# Substitutions in a nanobody against a Rieske domain protein

The starting design was a 120-residue nanobody modelled against the strands of a Rieske domain-containing protein from Alphaproteobacteria.

Target: MNTDAASYIPLLPLADMPDGSVLAVEAAGRSIMLCHFEGRIHALDNMCSHAQEPLACGRMRLGWIACPAHGARFDLETGEALTGPASDPIATYAVRVVDGMIEVAI

Starting nanobody: QVQLVESGGGMVQPGGSLRLSCAASGFTFSDNMMSWVRRAPGKGPEWVSVIRPDGIRTSYADSVKGRFTISRDNAKNTLYLQMNSLKPEDTALYYCATRIRSGKTLSVHWGQGTQVTVSS

Predicted complex (target, then binder):
Amino acid sequence: MNTDAASYIPLLPLADMPDGSVLAVEAAGRSIMLCHFEGRIHALDNMCSHAQEPLACGRMRLGWIACPAHGARFDLETGEALTGPASDPIATYAVRVVDGMIEVAI
Amino acid sequence: QVQLVESGGGMVQPGGSLRLSCAASGFTFSDNMMSWVRRAPGKGPEWVSVIRPDGIRTSYADSVKGRFTISRDNAKNTLYLQMNSLKPEDTALYYCATRIRSGKTLSVHWGQGTQVTVSS
Repeated sequence: MNTDAASYIPLLPLADMPDGSVLAVEAAGRSIMLCHFEGRIHALDNMCSHAQEPLACGRMRLGWIACPAHGARFDLETGEALTGPASDPIATYAVRVVDGMIEVAI
Repeated sequence: QVQLVESGGGMVQPGGSLRLSCAASGFTFSDNMMSWVRRAPGKGPEWVSVIRPDGIRTSYADSVKGRFTISRDNAKNTLYLQMNSLKPEDTALYYCATRIRSGKTLSVHWGQGTQVTVSS
């Protein structure tokens, strides 16, 4: 669906999500994590692949976010598990900012 | 608690017009962005238009620019979509949507939708 504009859903103004913030988005039975890091917005599954814990309350640093349960770190750009105990990646989602609005292809 | 009820759909010939309405309750309508989303047969949801709380800042998908106009009446808690120059490609179930923020969580809410059918 990244192949047409119909797949993007506007979520909130960029101004309402300061750099360094993390927001859980609940839509259509899915939980997505938005991360604003160093001028970019990332969208990933809001669930650690190891502990089944939400990630949005985790610590974000240096381009990764750490699961609050056991500290598994996930790359914000790729969703790859950077450290144990997780080994499986989490899904990422296409994000764009149009007219000051954050939009995500879910 | 949040309720969004769409109406005004129907069958219309190409080139025709329709005006959709969305009655909102269960949240502070005037504080929240409102949007229209449509789902055509066999397709995923397509973003149509958004309007900010001020009723002035609006945005449209390229496919509807110049033909559709989003508006809101904050005194009546009602969202509108004026659809002109309708095409068969506009056939879809049209949903009214809002996003409610609570702390670090954003919850997206949708109505039941109203059907728009454009056929010759």

Its CDR3 loop lay along a target strand, with Lys104, Leu106 and Val108 forming backbone hydrogen bonds to target Ala24 and Glu26. The Leu106 side chain sat in a hydrophobic patch of target Leu11, Leu12, Leu23 and Val25. Nearby, nanobody Met33, Trp47 and Arg52 covered target Pro10, Pro13 and Met101. Numbering is sequential along each chain and follows no antibody scheme.

All structures and binding outcomes here were computational estimates, and none was measured. Each trial modified the template, the best design up to that point.

## Trial 1: R52N and G103I

In CDR2, Arg52 rested on target Pro13, while Gly103 in CDR3 grazed target Leu23. The variant ranked lower. It had no reliable pose, so contacts could not show which substitution was responsible.

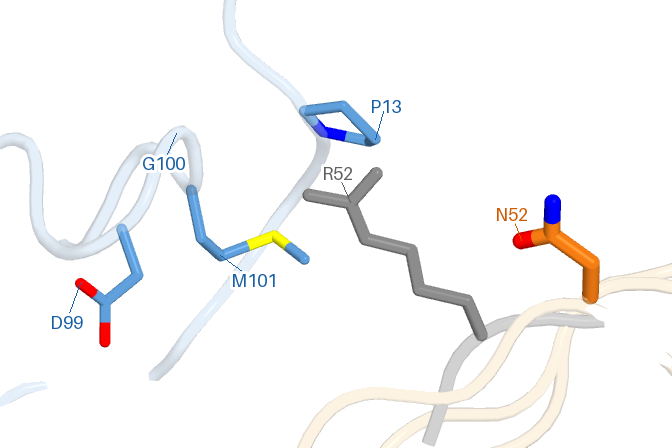
R52N beside target Pro13 and Met101, with the old side chain gray, the new one orange and target residues blue. These views use one predicted model apiece and draw its polar contacts as dashes; the text goes by what most predictions agree on, which may be fewer bonds.

## Trial 2: R52Y and T105I

Arg52, on target Pro13, was replaced along with Thr105, which brushed target Leu23, Ala24 and Glu26. Predicted binding was essentially unchanged, and the template stayed. Ile105 kept those light contacts and Tyr52 made no steady one, suggesting that the arginine's contact was dispensable.

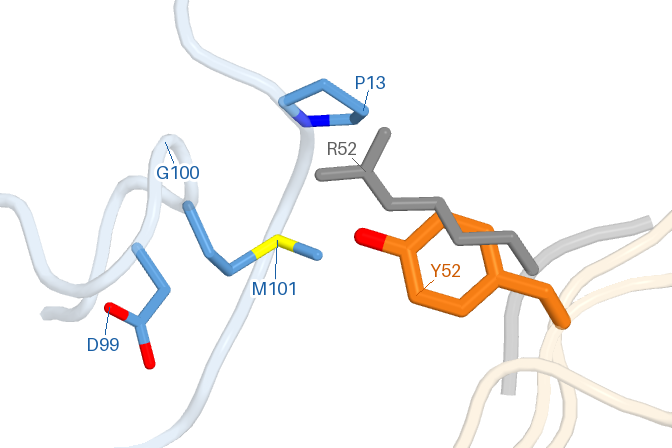
R52Y near target Pro13, Asp99 and Met101.

## Trial 3: G103M and L106H

Gly103 lay at the edge of target Leu23, and Leu106 filled the hydrophobic patch. Together the substitutions were predicted to be harmful. The complex could not be placed confidently, but a polar histidine ring plausibly suited the patch less well than leucine.

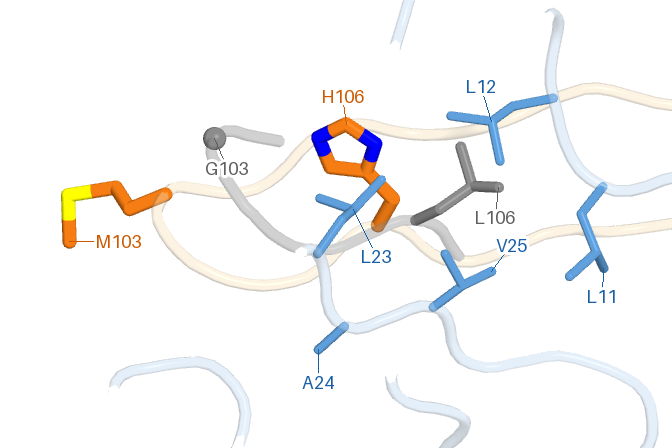
L106H and G103M with target Leu11, Leu12, Leu23 and Val25.

## Trial 4: L106S and S107R

Leu106 pointed into the patch, while its neighbour Ser107 only skimmed target Glu26. Predicted binding was greatly reduced, and no dependable pose emerged. Small, polar serine probably left the patch uncovered, although the arginine's effect was not isolated.

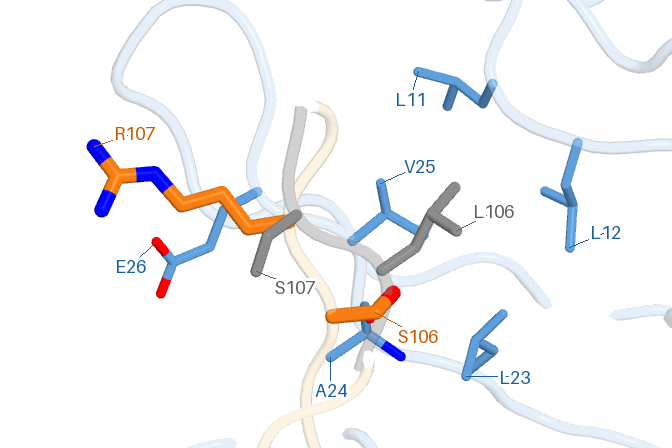
L106S and S107R with target Leu11, Leu12 and Leu23 through Glu26.

## Trial 5: V50S and L106N

Val50 in CDR2 lightly touched target Met101, and Leu106 lay among the patch's aliphatic side chains. By the model, the variant was far less likely to bind. Its placement was uncertain, but both substitutions traded hydrocarbon for polar groups, which are costly to bury.

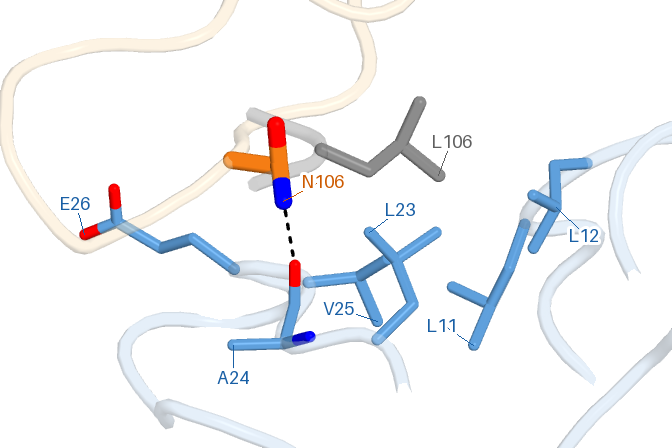
L106N facing target Leu11, Leu12, Leu23 and Val25.

## Trial 6: S59T and V108Y

Ser59 in CDR2 just reached target Asp99. Val108 bonded to the backbone of target Glu26 and leaned on target Ala27. This pair ranked lower and gave no trustworthy pose. Tyrosine may have been too bulky for the valine's place, though S59T could have contributed.

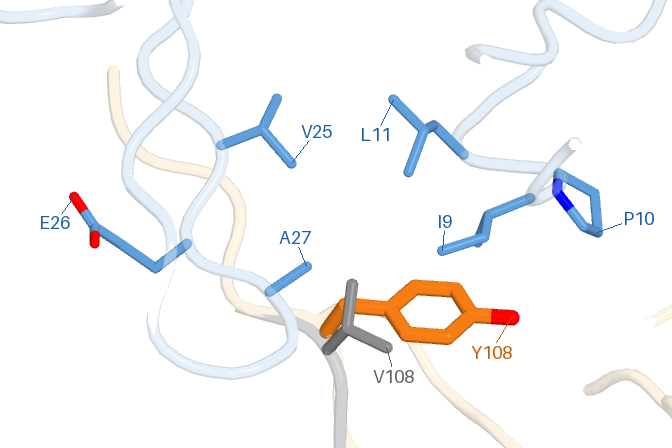
V108Y near target Ile9, Leu11, Glu26 and Ala27.

## Trial 7: R99H and K104Y

In CDR3, Arg99 hydrogen-bonded to the backbone of target Pro10 and Leu11 and lay against the latter. Lys104 paired with target Ala24, backbone to backbone. Predicted binding was improved, and the variant became the template.

His99 kept both contacts with target Leu11, Tyr104 kept the backbone bond, and framework Trp47 gained contact with target Ile9. Replacing two long, charged side chains may have eased packing, but neither substitution could be credited alone.

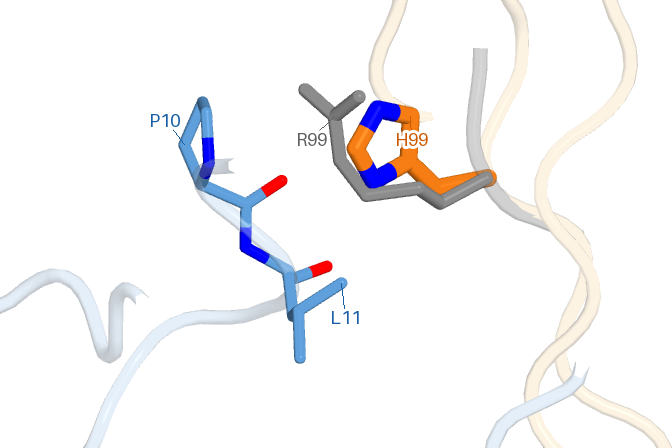
R99H beside target Pro10 and Leu11.

## Trial 8: Y104I and L106F

Tyr104 held the backbone of target Ala24, and Leu106 contacted all four patch residues. The model judged this variant less likely to bind. Ile104 reached target Ala56 and Cys57, and nanobody Ser107 settled against target Glu26, but Phe106 lacked the contact with target Leu23. A poorer fit of the flat ring may have outweighed the additions.

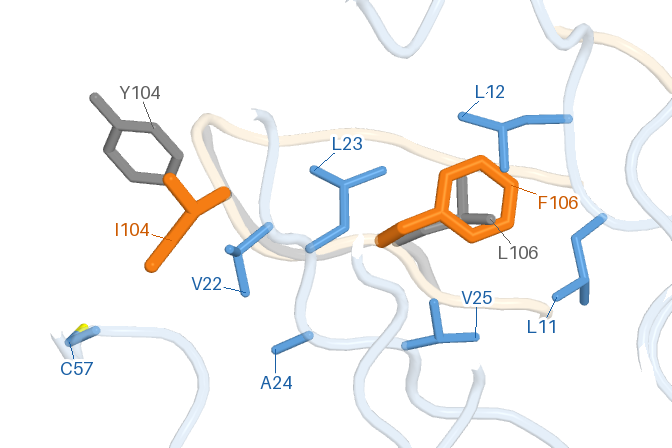
L106F and Y104I with target Leu11, Leu23, Val25 and Cys57.

## Trial 9: L106I and V108K

Leu106 occupied the patch, and Val108 rested against target Ala27. The variant ranked far lower, with no reliable pose. Isoleucine branches closer to the backbone and may have fitted badly, while lysine brought a charge to a nonpolar contact.

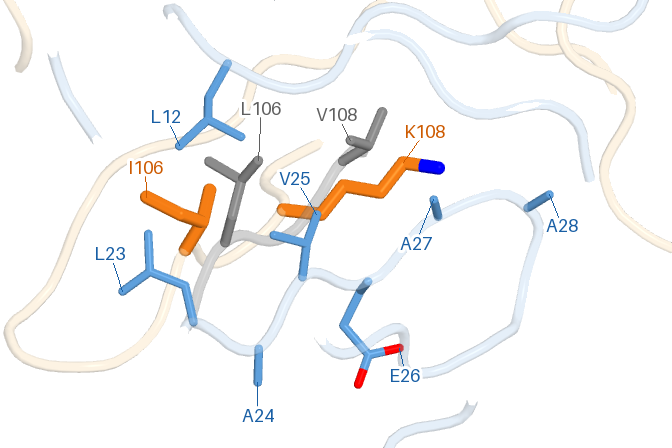
L106I and V108K along target Leu23 through Ala28.

## Trial 10: R57K and S107W

Arg57 in CDR2 had no consistent target contact, and Ser107 grazed target Glu26. The pair was predicted to be helpful, and both were carried forward. Trp107 now lay against target Glu26, while Lys57 still had no steady partner. The broad indole surface was therefore the likelier contributor, though it was not tested alone.

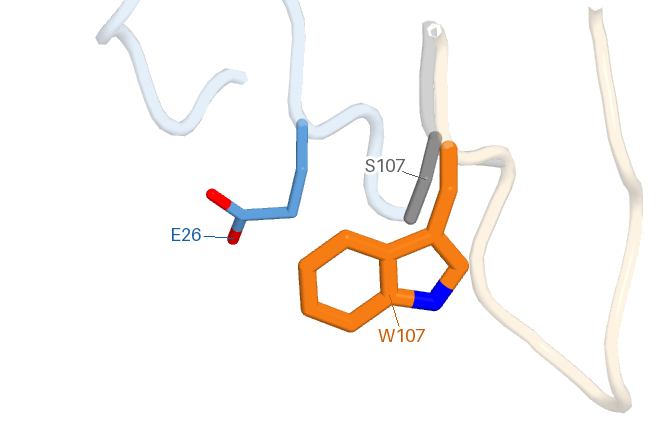
S107W beside target Glu26.

## Trial 11: V50T and W107T

In the new template, Val50 sat against target Pro10 and Trp107 against target Glu26. Predicted binding was sharply reduced. Thr50 hardly reached the proline, while Thr107 still met the glutamate. Nanobody Met33 gained target Pro10, and nanobody Arg52 lost target Pro13. Added polarity at 50 or a smaller surface at 107 could have been responsible.

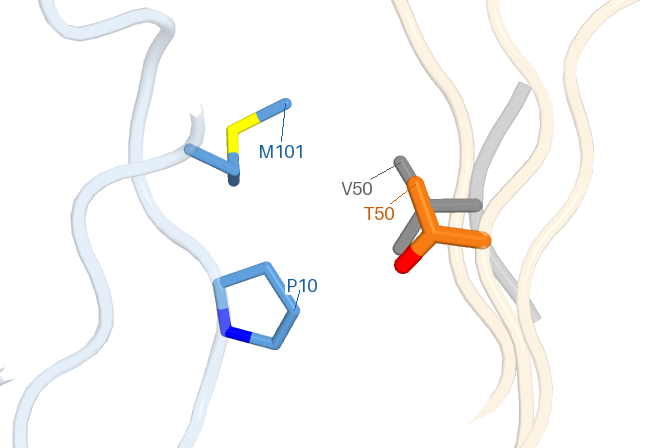
V50T with target Pro10 and Met101.

## Trial 12: M33F and Y104W

Met33 in CDR1 contacted target Met101, and Tyr104 bonded to the backbone of target Ala24. The substitutions were predicted to be very harmful. Both contacts survived, but nanobody Arg52 left target Pro13 and bonded to the backbone of target Asp99. The larger rings may have disturbed the fit, though the contacts did not explain so large a drop.

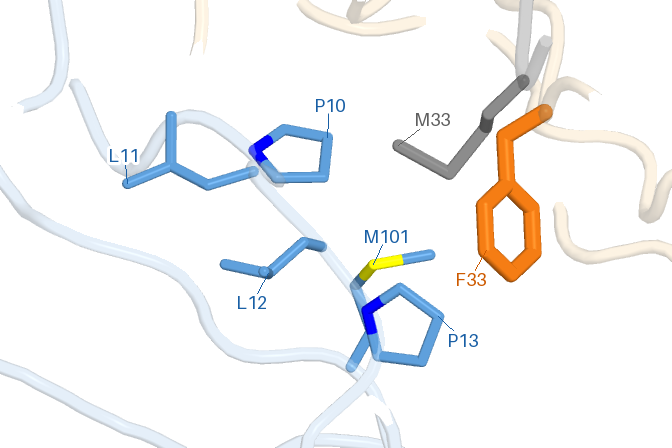
M33F near target Pro10, Pro13 and Met101.

## Trial 13: Y104M and L106V

Tyr104 and Leu106 both paired with the target strand, with the leucine also spanning the patch. This variant was much less likely to bind, by the model. The backbone bonds held, but within the patch Val106 reached only target Val25. Valine was probably too short to meet the three target leucines.

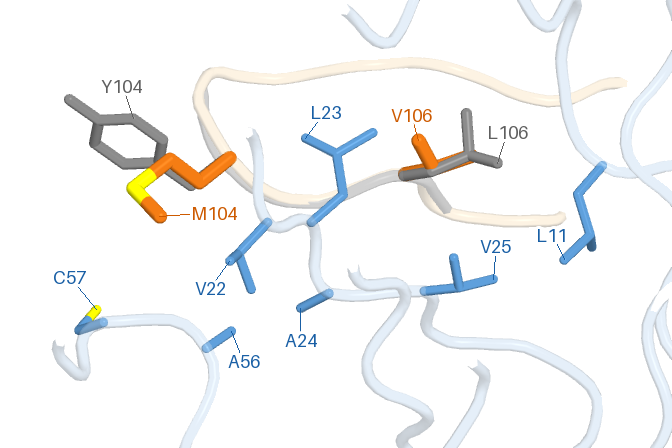
L106V and Y104M with target Leu11, Leu23, Ala24 and Val25.

## Trial 14: Y104Q and L106F

The replaced residues were again Tyr104, bonded to target Ala24, and Leu106 in the patch. The result ranked far below the template. Both new residues kept the old contacts, and only nanobody Arg101 lost its packing against target Leu23. Phenylalanine had now accompanied two declines, suggesting a shape mismatch, but contacts left the size of this one unexplained.

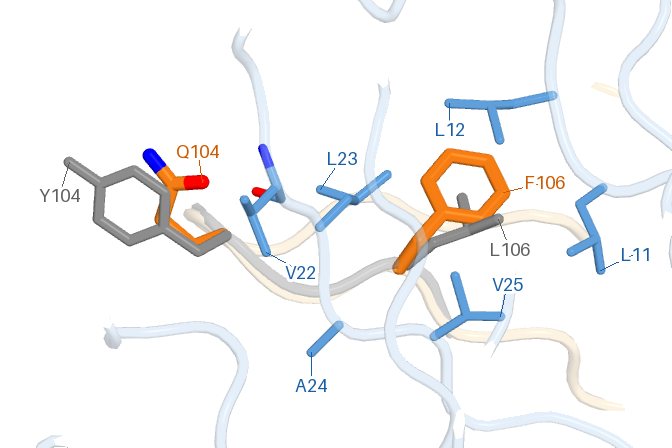
L106F and Y104Q with target Leu11, Leu12 and Val22 through Val25.

## Trial 15: R101Y and W107K

Arg101 in CDR3 bonded to the backbone of target Asp16 and lay across target Leu23, while Trp107 covered target Glu26. Predicted binding was reduced. Tyr101 only brushed target Leu12 and Leu23, and nanobody Tyr104 lost its backbone bond. Nanobody Lys107 and Thr105 both contacted target Glu26, apparently without making up for the lost hydrogen bonds.

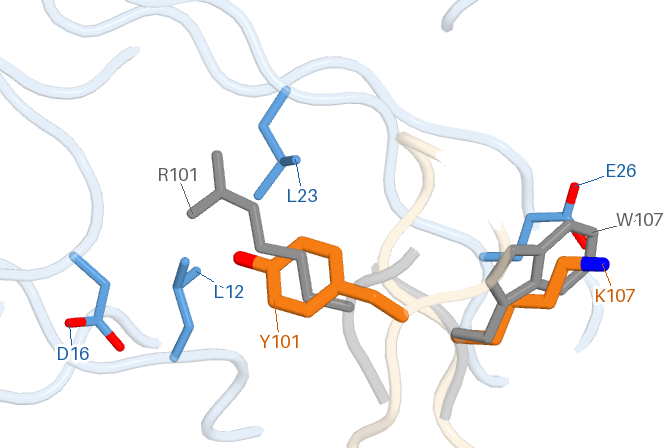
R101Y and W107K with target Leu12, Asp16, Leu23 and Glu26.

## Trial 16: T105S and L106E

Thr105 rested on target Ala24, next to Leu106 in the patch. The model made this variant far less likely to bind and could not place it reliably. Burying a carboxylate among hydrophobic side chains was the more probable difficulty.

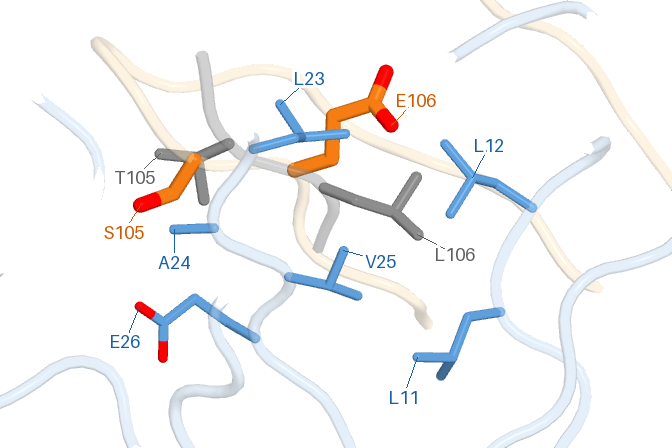
L106E and T105S with target Leu11, Leu12 and Leu23 through Glu26.

## Trial 17: R52Y and Y104G

Arg52 lay against target Pro13 and Met101, and Tyr104 met target Ala24 through its backbone. The variant ranked higher and became the template.

Tyr52 and Gly104 kept the same partners, so contacts alone did not explain the gain. An aromatic ring may suit the proline and methionine, and a backbone bond needs no side chain. However, R52Y with T105I had been neutral in trial 2, so any benefit from it may have depended on the other substitutions present.

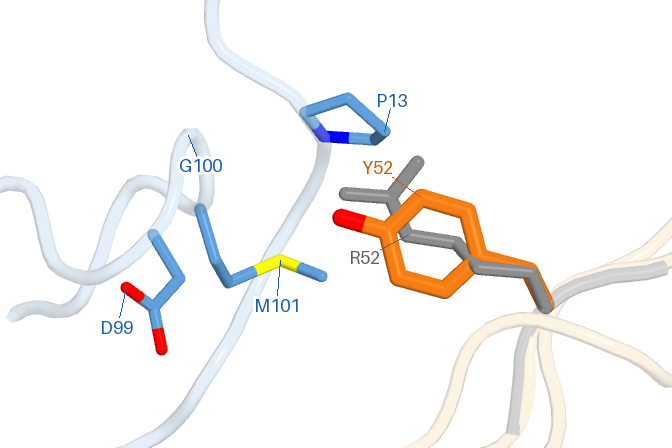
R52Y with target Pro13, Asp99, Gly100 and Met101.

## Trial 18: R101H and L106D

Arg101 linked target Asp16 and Leu23, and Leu106 filled the patch. Predicted binding was greatly reduced, leaving no dependable pose. Short, charged aspartate was probably ill suited to the patch, and histidine may have lacked the arginine's reach.

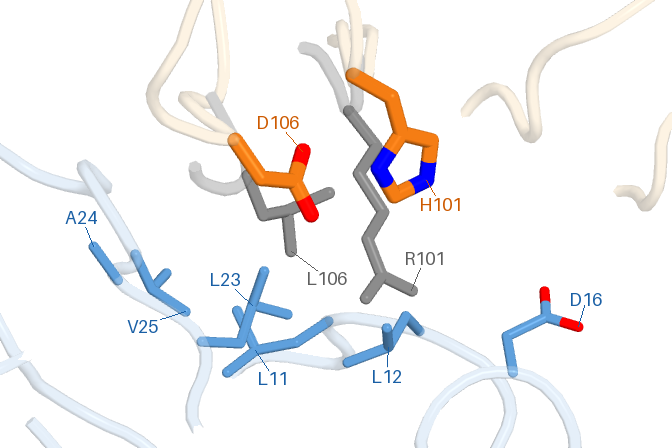
L106D and R101H laid onto the earlier design's pose, with target Leu11, Asp16, Leu23 and Val25.

## The final design and what the target wants

The best design came from trial 17 and ranked far above the start, differing from it by R52Y, R57K, R99H, K104G and S107W.

Final nanobody: QVQLVESGGGMVQPGGSLRLSCAASGFTFSDNMMSWVRRAPGKGPEWVSVIYPDGIKTSYADSVKGRFTISRDNAKNTLYLQMNSLKPEDTALYYCATHIRSGGTLWVHWGQGTQVTVSS

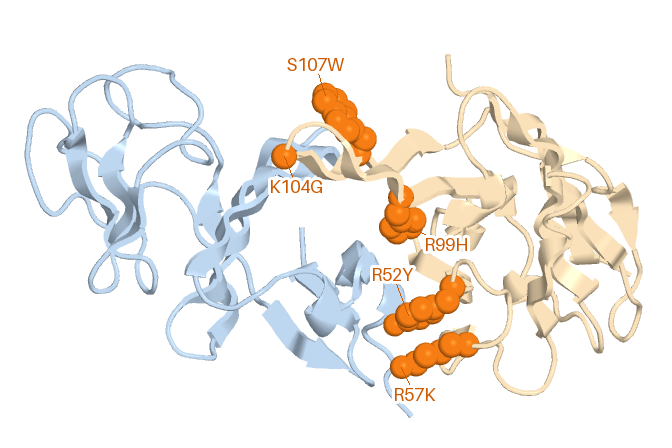
The whole final complex, with the target pale blue, the nanobody pale orange and side chains that differ from the start as orange spheres.

The predictions favored a CDR3 that paired its backbone at 104, 106 and 108 with target Ala24 and Glu26, and set Leu106 among target Leu11, Leu12, Leu23 and Val25. Every variant that replaced this leucine ranked lower, although each also carried a second substitution. Position 104 made its bond even as glycine.

In the confidently modelled final interface, nanobody His99 bonded to the backbone of target Pro10 and Leu11, and the long Arg101 reached that of target Asp16. A broad Trp107 covered target Glu26, and a compact Val108 met target Ala27. Nonpolar and aromatic nanobody side chains (Met33, Trp47, Val50 and Tyr52) formed a second contact area over target Ile9, Pro10, Pro13 and Met101.

The predictions argued most consistently against polar, charged, aromatic or beta-branched residues at 106. On thinner evidence from paired substitutions, they also disfavored polar residues at 50, rings at 33 or 101, and bulk or charge at 108.